Mutating a nanobody against a PEGA domain-containing protein

The target is a PEGA domain-containing protein from Massilia arenosa: MSKGSGNAVAKSASKPVAKTGRVSLAVLPWGSVTVDGASKGVTPPLKTLNLAPGRHEIKITNPAYAPYTATVTVDEGKTVTVARNFAAPN

The starting nanobody, numbered sequentially along its chain: EVQLVESGGGLVQPGGSLRLSCTASGMIFSNNIMGWYRQAPGNQRELAATIFNSGYTFYADSVKGRFTISRDKNTVYLQMNSLKPEDTAVYYCHLADIYSDGSITSYWGQGTQVTVSS

Backbone model:
Amino acid sequence: MSKGSGNAVAKSASKPVAKTGRVSLAVLPWGSVTVDGASKGVTPPLKTLNLAPGRHEIKITNPAYAPYTATVTVDEGKTVTVARNFAAPN
Amino acid sequence: EVQLVESGGGLVQPGGSLRLSCTASGMIFSNNIMGWYRQAPGNQRELAATIFNSGYTFYADSVKGRFTISRDKNTVYLQMNSLKPEDTAVYYCHLADIYSDGSITSYWGQGTQVTVSS
């Protein structure tokens, strides 16, 4: 339905905010990130993911190391951290 | 076809310096990561240093303060100072082209030997 005529500043107020939680990425030296089978980018510079609430599979790859997979539960308005230091001794 | 050509390896005494270089030729994406990895006999390949096209760098703890990575477009350099016997390894140049969806294609050089021995 189109808006009525008027001077209202609709741009800043018209878009709903989707319900999401956050995944904070702490990956060294870097990794290619896949969430539920979909590529999301390379971290860094990718630092956070906004994901729907529920369980998500996070896969992080770097060609010099074995892949890392974590399953996380994302809650609306909360942040969960996925951390992997591929270069650590252990 | 991307090709990586490495140079600069050799034999040096402890405390010495070497400068590695690697030029990537072929169709290289503007969004990419270059780096140097190393493999000593009996060990798995490990990162020494990496540099993004953006200039972001990362160093392994074992080389911090001694190695400096830099790049000029598709040529990457590794200045290795204060070399120690434990730096002895084959050093491999690496390039990761980054697709718009965030997936990568990885390319490796043939390796150049660095030997630090008295």

All structures and binding outcomes here are computed predictions, with no experimental measurements behind them.

1. Q: The template, meaning the best design so far, is at first the starting nanobody. In its CDR3, D101 grazes target S39, K40 and G41, and I104 rests on target W30 and P63. Could D101→G/I104→D boost predicted binding? A: No, it likely reduces binding greatly. The variant has no reliable modelled placement. Putting a charge against nonpolar rings is a plausible cause, though the glycine may also loosen the loop.

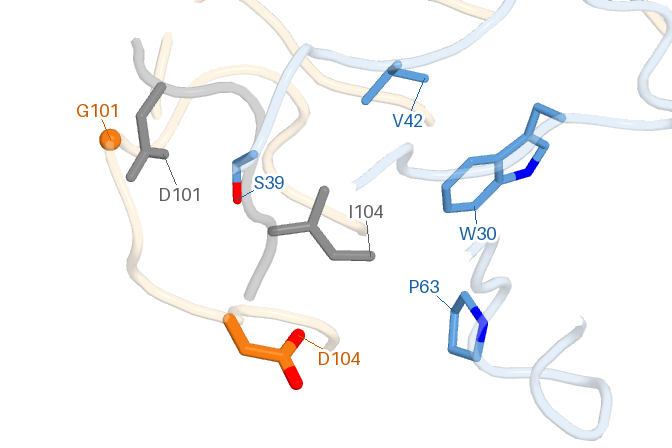
D101→G/I104→D overlaid on the template's pose near target W30, S39, V42 and P63, with old side chains gray, new ones orange and target residues blue. These views use one predicted model apiece and draw its polar contacts as dashes; the discussion ignores those that don't recur across predictions.

2. Q: In CDR2, F52 lies against target W30 and P44, and F58 against target L28, P29 and A87. Does F52→P/F58→Y show enhanced predicted affinity over the template? A: No, it is greatly diminished, and the complex cannot be modelled with confidence. Proline removes an aromatic face and constrains the backbone, which may matter more than tyrosine's added hydroxyl, but this pair does not separate the two.

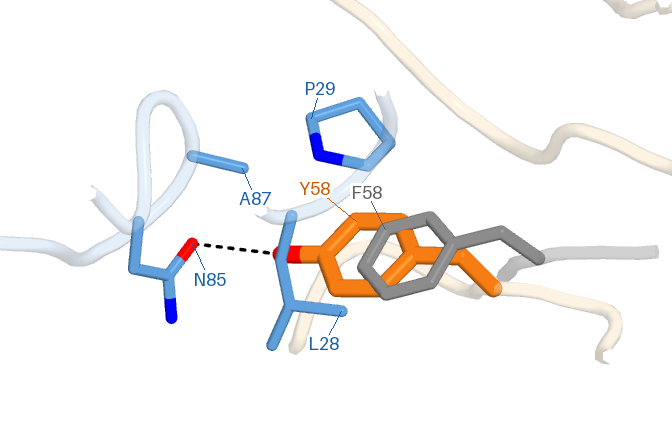
F58→Y beside target L28, P29, N85 and A87.

3. Q: T50 in CDR2 only brushes target P29 and W30, while I98 in CDR3 leans on target V42. Could T50→I/I98→Y weaken the interaction? A: Unlikely; predicted binding stays similar, and the template stands. I50 packs against P29, Y98 keeps the V42 contact, and binder I104 reaches target S32. Both sites seem to have room for a larger side chain, with no net benefit.

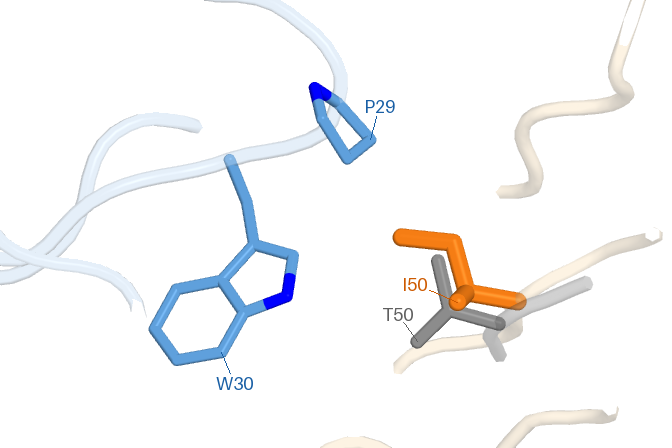
T50→I beside target P29 and W30.

4. Q: A96 in CDR3 touches target W30. True or false: A96→V would cost the binder some of its predicted binding. A: False; it gains binding in the prediction and becomes the template. V96 still meets W30, and its extra methyl groups probably fill the space beside the ring better. Elsewhere, framework Y37 gains contact with target Y65, binder Y56 hydrogen-bonds to the backbone of target P29, and the backbone of binder D101 bonds to target S39.

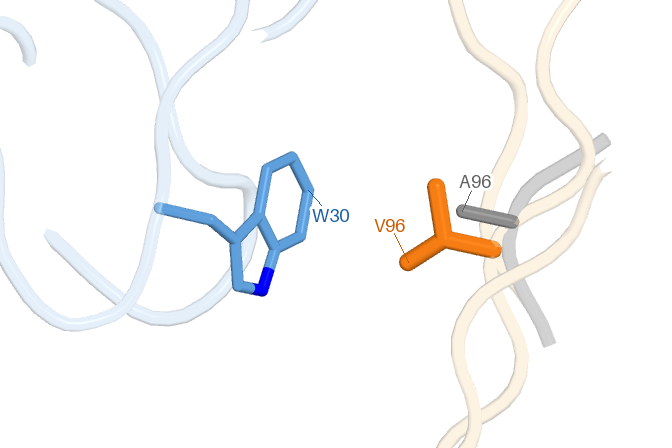
A96→V beside target W30.

5. Q: In CDR3, D101 now has that backbone bond to target S39, and S103 skims target S32 and S39. Is D101→S/S103→N predicted to bind more tightly or more loosely than the template? A: Neither; it should bind about as well, and is not kept. S101 makes the same bond, and N103 has only a glancing contact with S39. A bond made through the backbone can survive a change of side chain, which probably explains the tolerance.

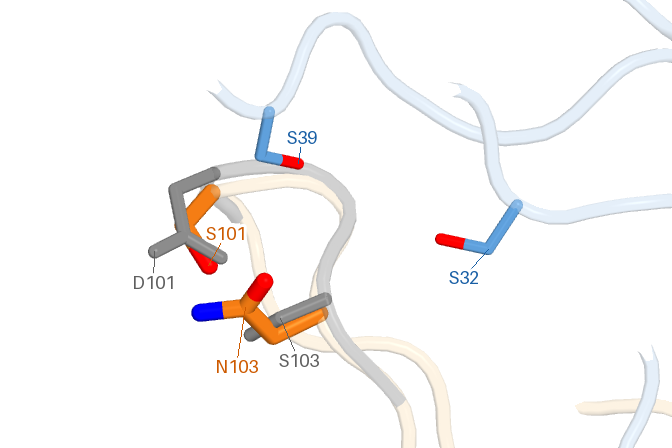
D101→S/S103→N beside target S32 and S39.

6. Q: Y56 in CDR2 bonds to the backbone of target P29 and covers target P44. In CDR3, the backbone of G102 bonds to target S32, and S103 lies lightly by S32 and S39. Could Y56→A/G102→D/S103→G boost predicted binding? A: No, it likely reduces binding sharply, and no trustworthy arrangement emerges. Alanine lacks both the ring and the hydroxyl of tyrosine, and moving the glycine may reshape the CDR3 turn. Either could be responsible.

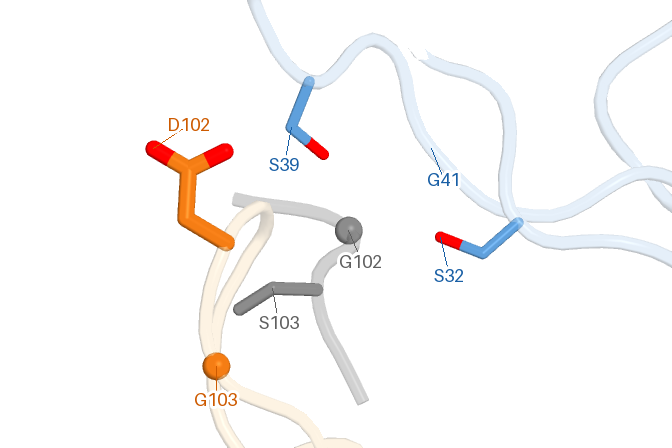
G102→D/S103→G overlaid on the template's pose near target S32, S39 and G41.

7. Q: I33 in CDR1 presses on target W30, and Y56 engages target P29 and P44. Does I33→V/Y56→Q show enhanced predicted affinity? A: No, it is much diminished, and the binder's position becomes uncertain. Valine offers W30 less surface, and glutamine can form hydrogen bonds but has no ring to lay on P44. Lost nonpolar packing at either site is a reasonable explanation.

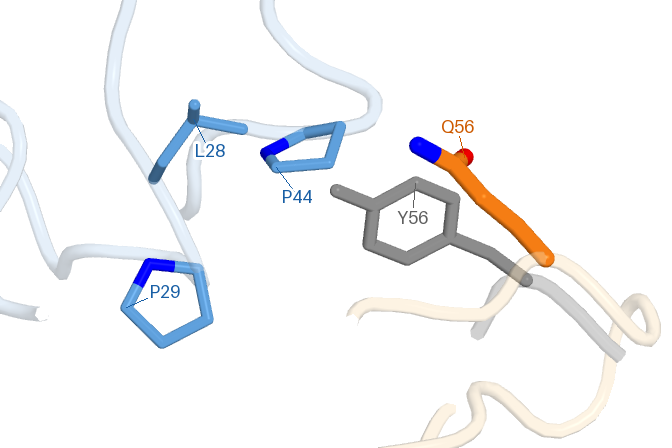
Y56→Q beside target L28, P29 and P44.

8. Q: Neither N53 in CDR2 nor D97 in CDR3 has a lasting contact with the target. Could N53→T/D97→N weaken the interaction? A: Unlikely; it is predicted to strengthen it, and both mutations join the template. The new residues also stay clear of the target. Binder F52 gains contact with target V42, while the bond from binder D101 to target S39 disappears. The contacts do not readily explain the gain, which may come from loop shape or the removal of a negative charge.

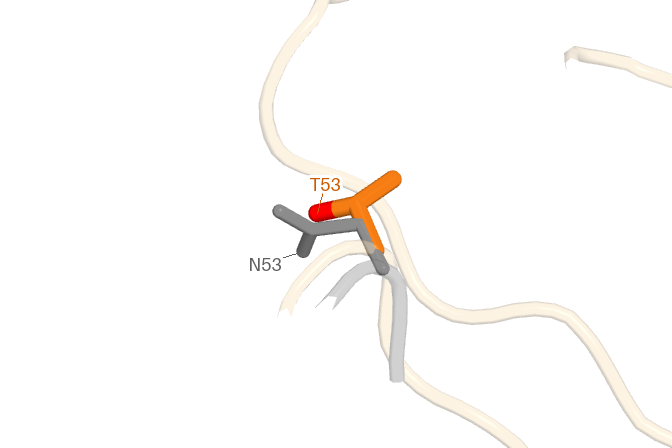
N53→T, with no target residue close enough to be drawn.

9. Q: Binder T50 sits just within reach of target P29 and W30. True or false: T50→S would cost the binder some of its predicted binding. A: True, a great deal is lost in the prediction. S50 only grazes W30, and binder F52 loses target V42. Since isoleucine is tolerated in design 3, a branched side chain here may fill a gap or brace its neighbours in a way serine cannot.

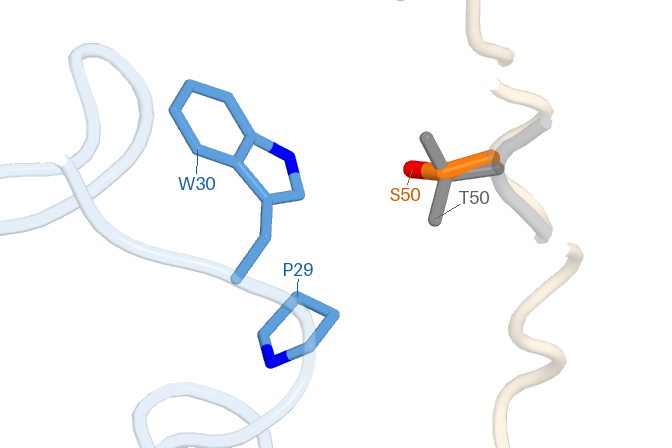
T50→S beside target P29 and W30.

10. Q: Binder F58 spans target L28, P29 and A87, and binder S103 brushes target S32 and S39. Is F58→L/S103→H expected to bind more tightly or more loosely? A: Much more loosely, by prediction. L58 holds only P29, while H103 stays as peripheral as serine. Binder F52 also loses target V42, and binder Y56 its bond to P29. Leucine is probably too small to replace the ring, though histidine may contribute.

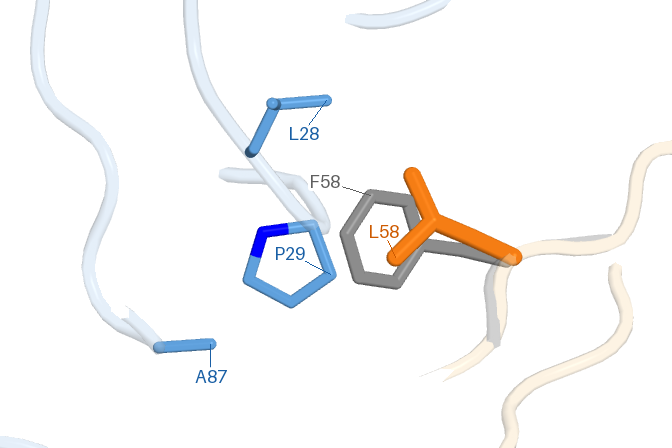
F58→L beside target L28, P29 and A87.

11. Q: S106 in CDR3 rests against target P63. Could S106→G boost predicted binding? A: No, binding likely stays level, and the template keeps its serine. G106 scarcely reaches P63, but binder V96 now packs against it. That contact may compensate, or the serine may contribute little to begin with.

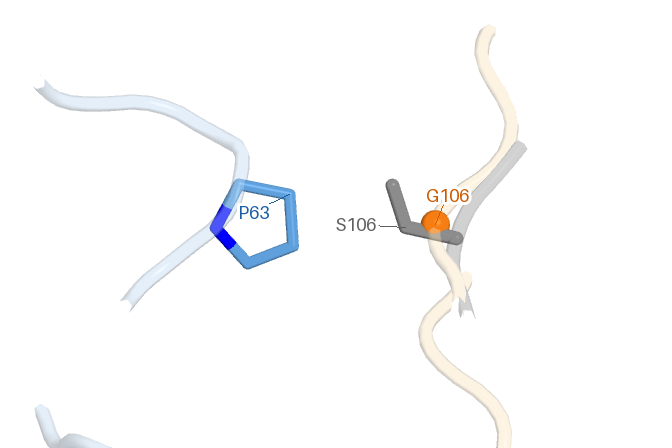
S106→G beside target P63.

12. Q: Binder F52 contacts target W30, V42 and P44. Binder I104 contacts target W30, S32 and P63, and binder S106 also meets P63. Does F52→W/I104→T/S106→K show enhanced predicted affinity? A: No, it is severely diminished, with no dependable model of the complex. Tryptophan may crowd its site, threonine gives up nonpolar surface, and lysine brings a long charged chain next to P63. Their effects cannot be told apart.

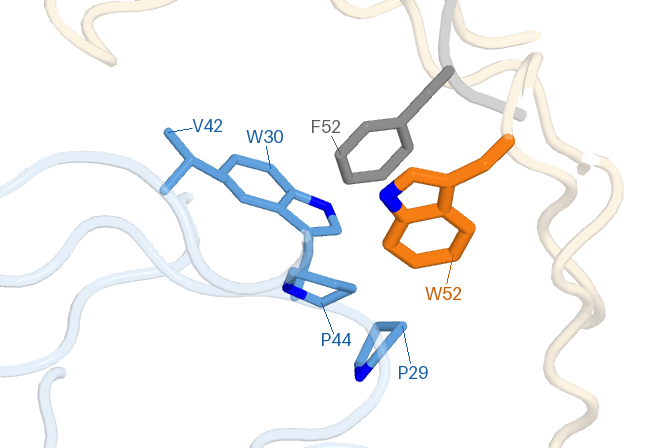
F52→W beside target P29, W30, V42 and P44.

13. Q: Binder F29 in CDR1 makes no persistent target contact, F58 covers target L28, P29 and A87, and S106 touches target P63. Could F29→V/F58→Y/S106→G weaken the interaction? A: Unlikely; predicted binding stays similar, so the template is unchanged. V29 remains out of contact, Y58 keeps L28 and P29 but not A87, and G106 only skims P63. Binder H94, V96 and I104 gain target A64, P63 and T61 respectively, while binder G102 loses its bond to target S32. Tyrosine appears acceptable at 58, which points toward F52→P as the trouble in design 2.

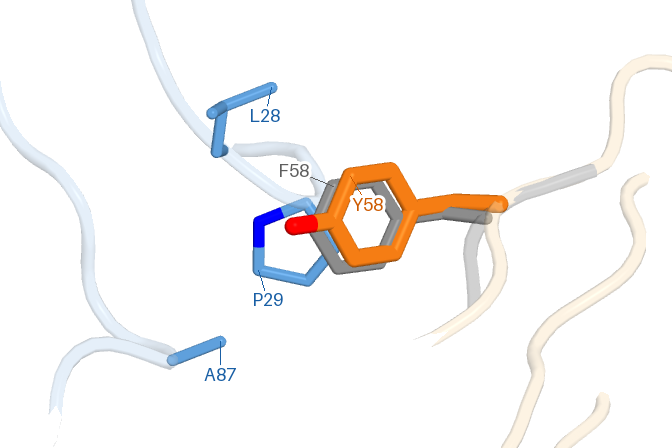
F58→Y beside target L28, P29 and A87.

14. Q: Binder I33 lies on target W30, and binder F58 on target L28, P29 and A87. True or false: I33→R/F58→I would cost the binder some of its predicted binding. A: True, the predicted loss is large, and no convincing binding arrangement remains. Arginine can pair with tryptophan but may be too long and polar for this spot, and isoleucine lacks the broad ring of phenylalanine. Both could contribute.

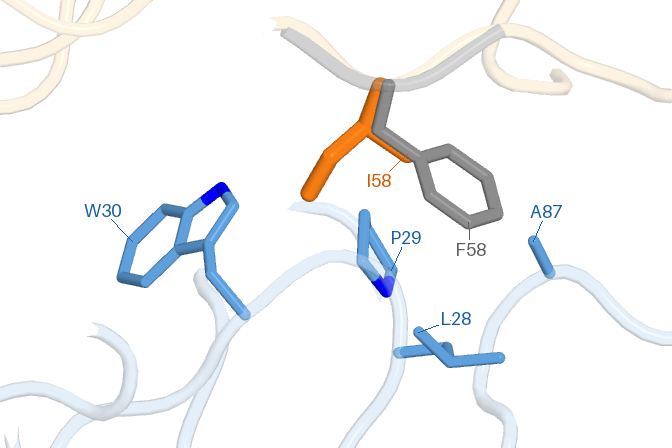
F58→I overlaid on the template's pose near target L28, P29, W30 and A87.

15. Q: With binder F58 still on target L28, P29 and A87, is F58→N alone predicted to bind more tightly or more loosely? A: Far more loosely, in the model. N58 retains P29 but loses L28 and A87. This single mutation shows that the position matters in its own right, probably because a small polar amide cannot cover a nonpolar patch.

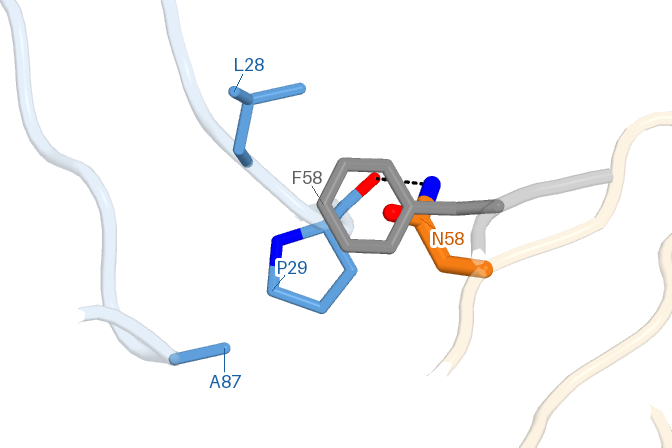
F58→N beside target L28, P29 and A87.

16. Q: Binder F29 and CDR3 residue T105 have no steady hold on the target, while F58 meets target L28, P29 and A87. Could F29→V/F58→Y/T105→P boost predicted binding? A: Yes, it likely boosts binding, and all three mutations are kept. V29 and P105 stay off the target, and Y58 holds L28 and P29. Binder V96, I98 and I104 gain target P63, W30 and T61 respectively. Binder F52 loses V42, H94 loses P63, and G102 loses its bond to S32. Design 13 shares the first two mutations without a gain, so proline may help by stiffening CDR3, although the two designs also differ at 106.

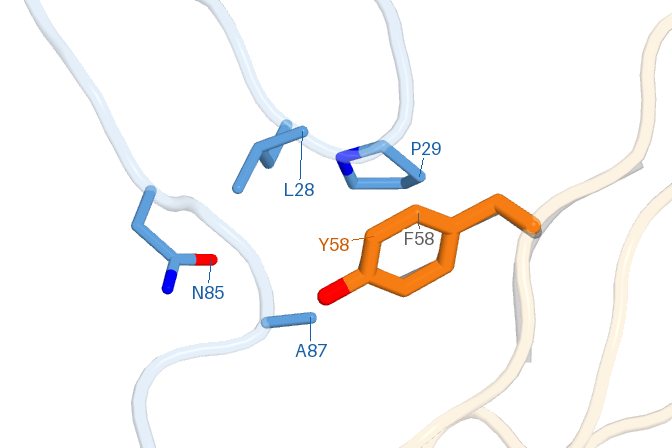
F58→Y beside target L28, P29, N85 and A87.

Design 16 is the best overall. It carries F29→V/N53→T/F58→Y/A96→V/D97→N/T105→P, has a confidently modelled interface, and is predicted to bind far better than the starting nanobody.

Its sequence is: EVQLVESGGGLVQPGGSLRLSCTASGMIVSNNIMGWYRQAPGNQRELAATIFTSGYTYYADSVKGRFTISRDKNTVYLQMNSLKPEDTAVYYCHLVNIYSDGSIPSYWGQGTQVTVSS

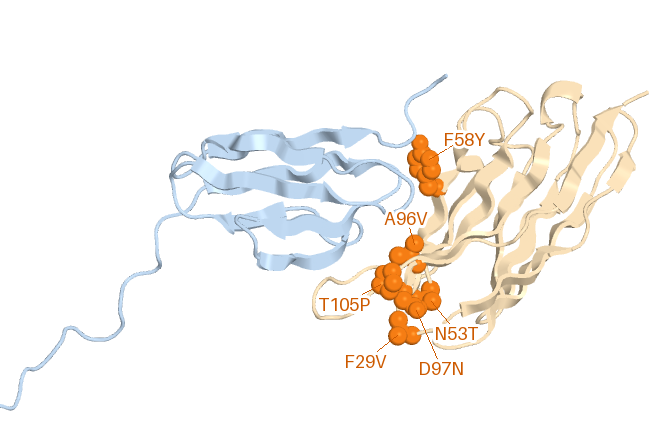
The whole final complex, with the target pale blue, the binder pale orange and the side chains that differ from the start as orange spheres.

The predictions favor nonpolar cover for the target's loop residues P29, W30, P44 and P63. Binder I33, F52, V96 and I98 surround W30, with valine preferred to alanine at 96. Binder I104 spans target S32, T61 and P63, and framework L47, Y37 and W108 add packing on target P29 and A64. Position 58 appears to need an aromatic ring, phenylalanine or tyrosine, over target L28 and P29. Tyrosine suits 56, where it both covers target P44 and bonds to the backbone of P29. Position 50 seems to need a branched side chain such as threonine or isoleucine.

The predictions allow more freedom at 101 and 103, accept glycine at 106, and do not require the CDR3 backbone bonds to target S32 and S39. They also favor T53 with N97, and P105 alongside V29 and Y58, although none of these except Y58 touches the target steadily. They argue against serine at 50 and a non-aromatic residue at 58. Shrinking or adding charge to the nonpolar contacts at 33, 56 and 104, or replacing F52, also looks risky, though that evidence comes only from combined mutations.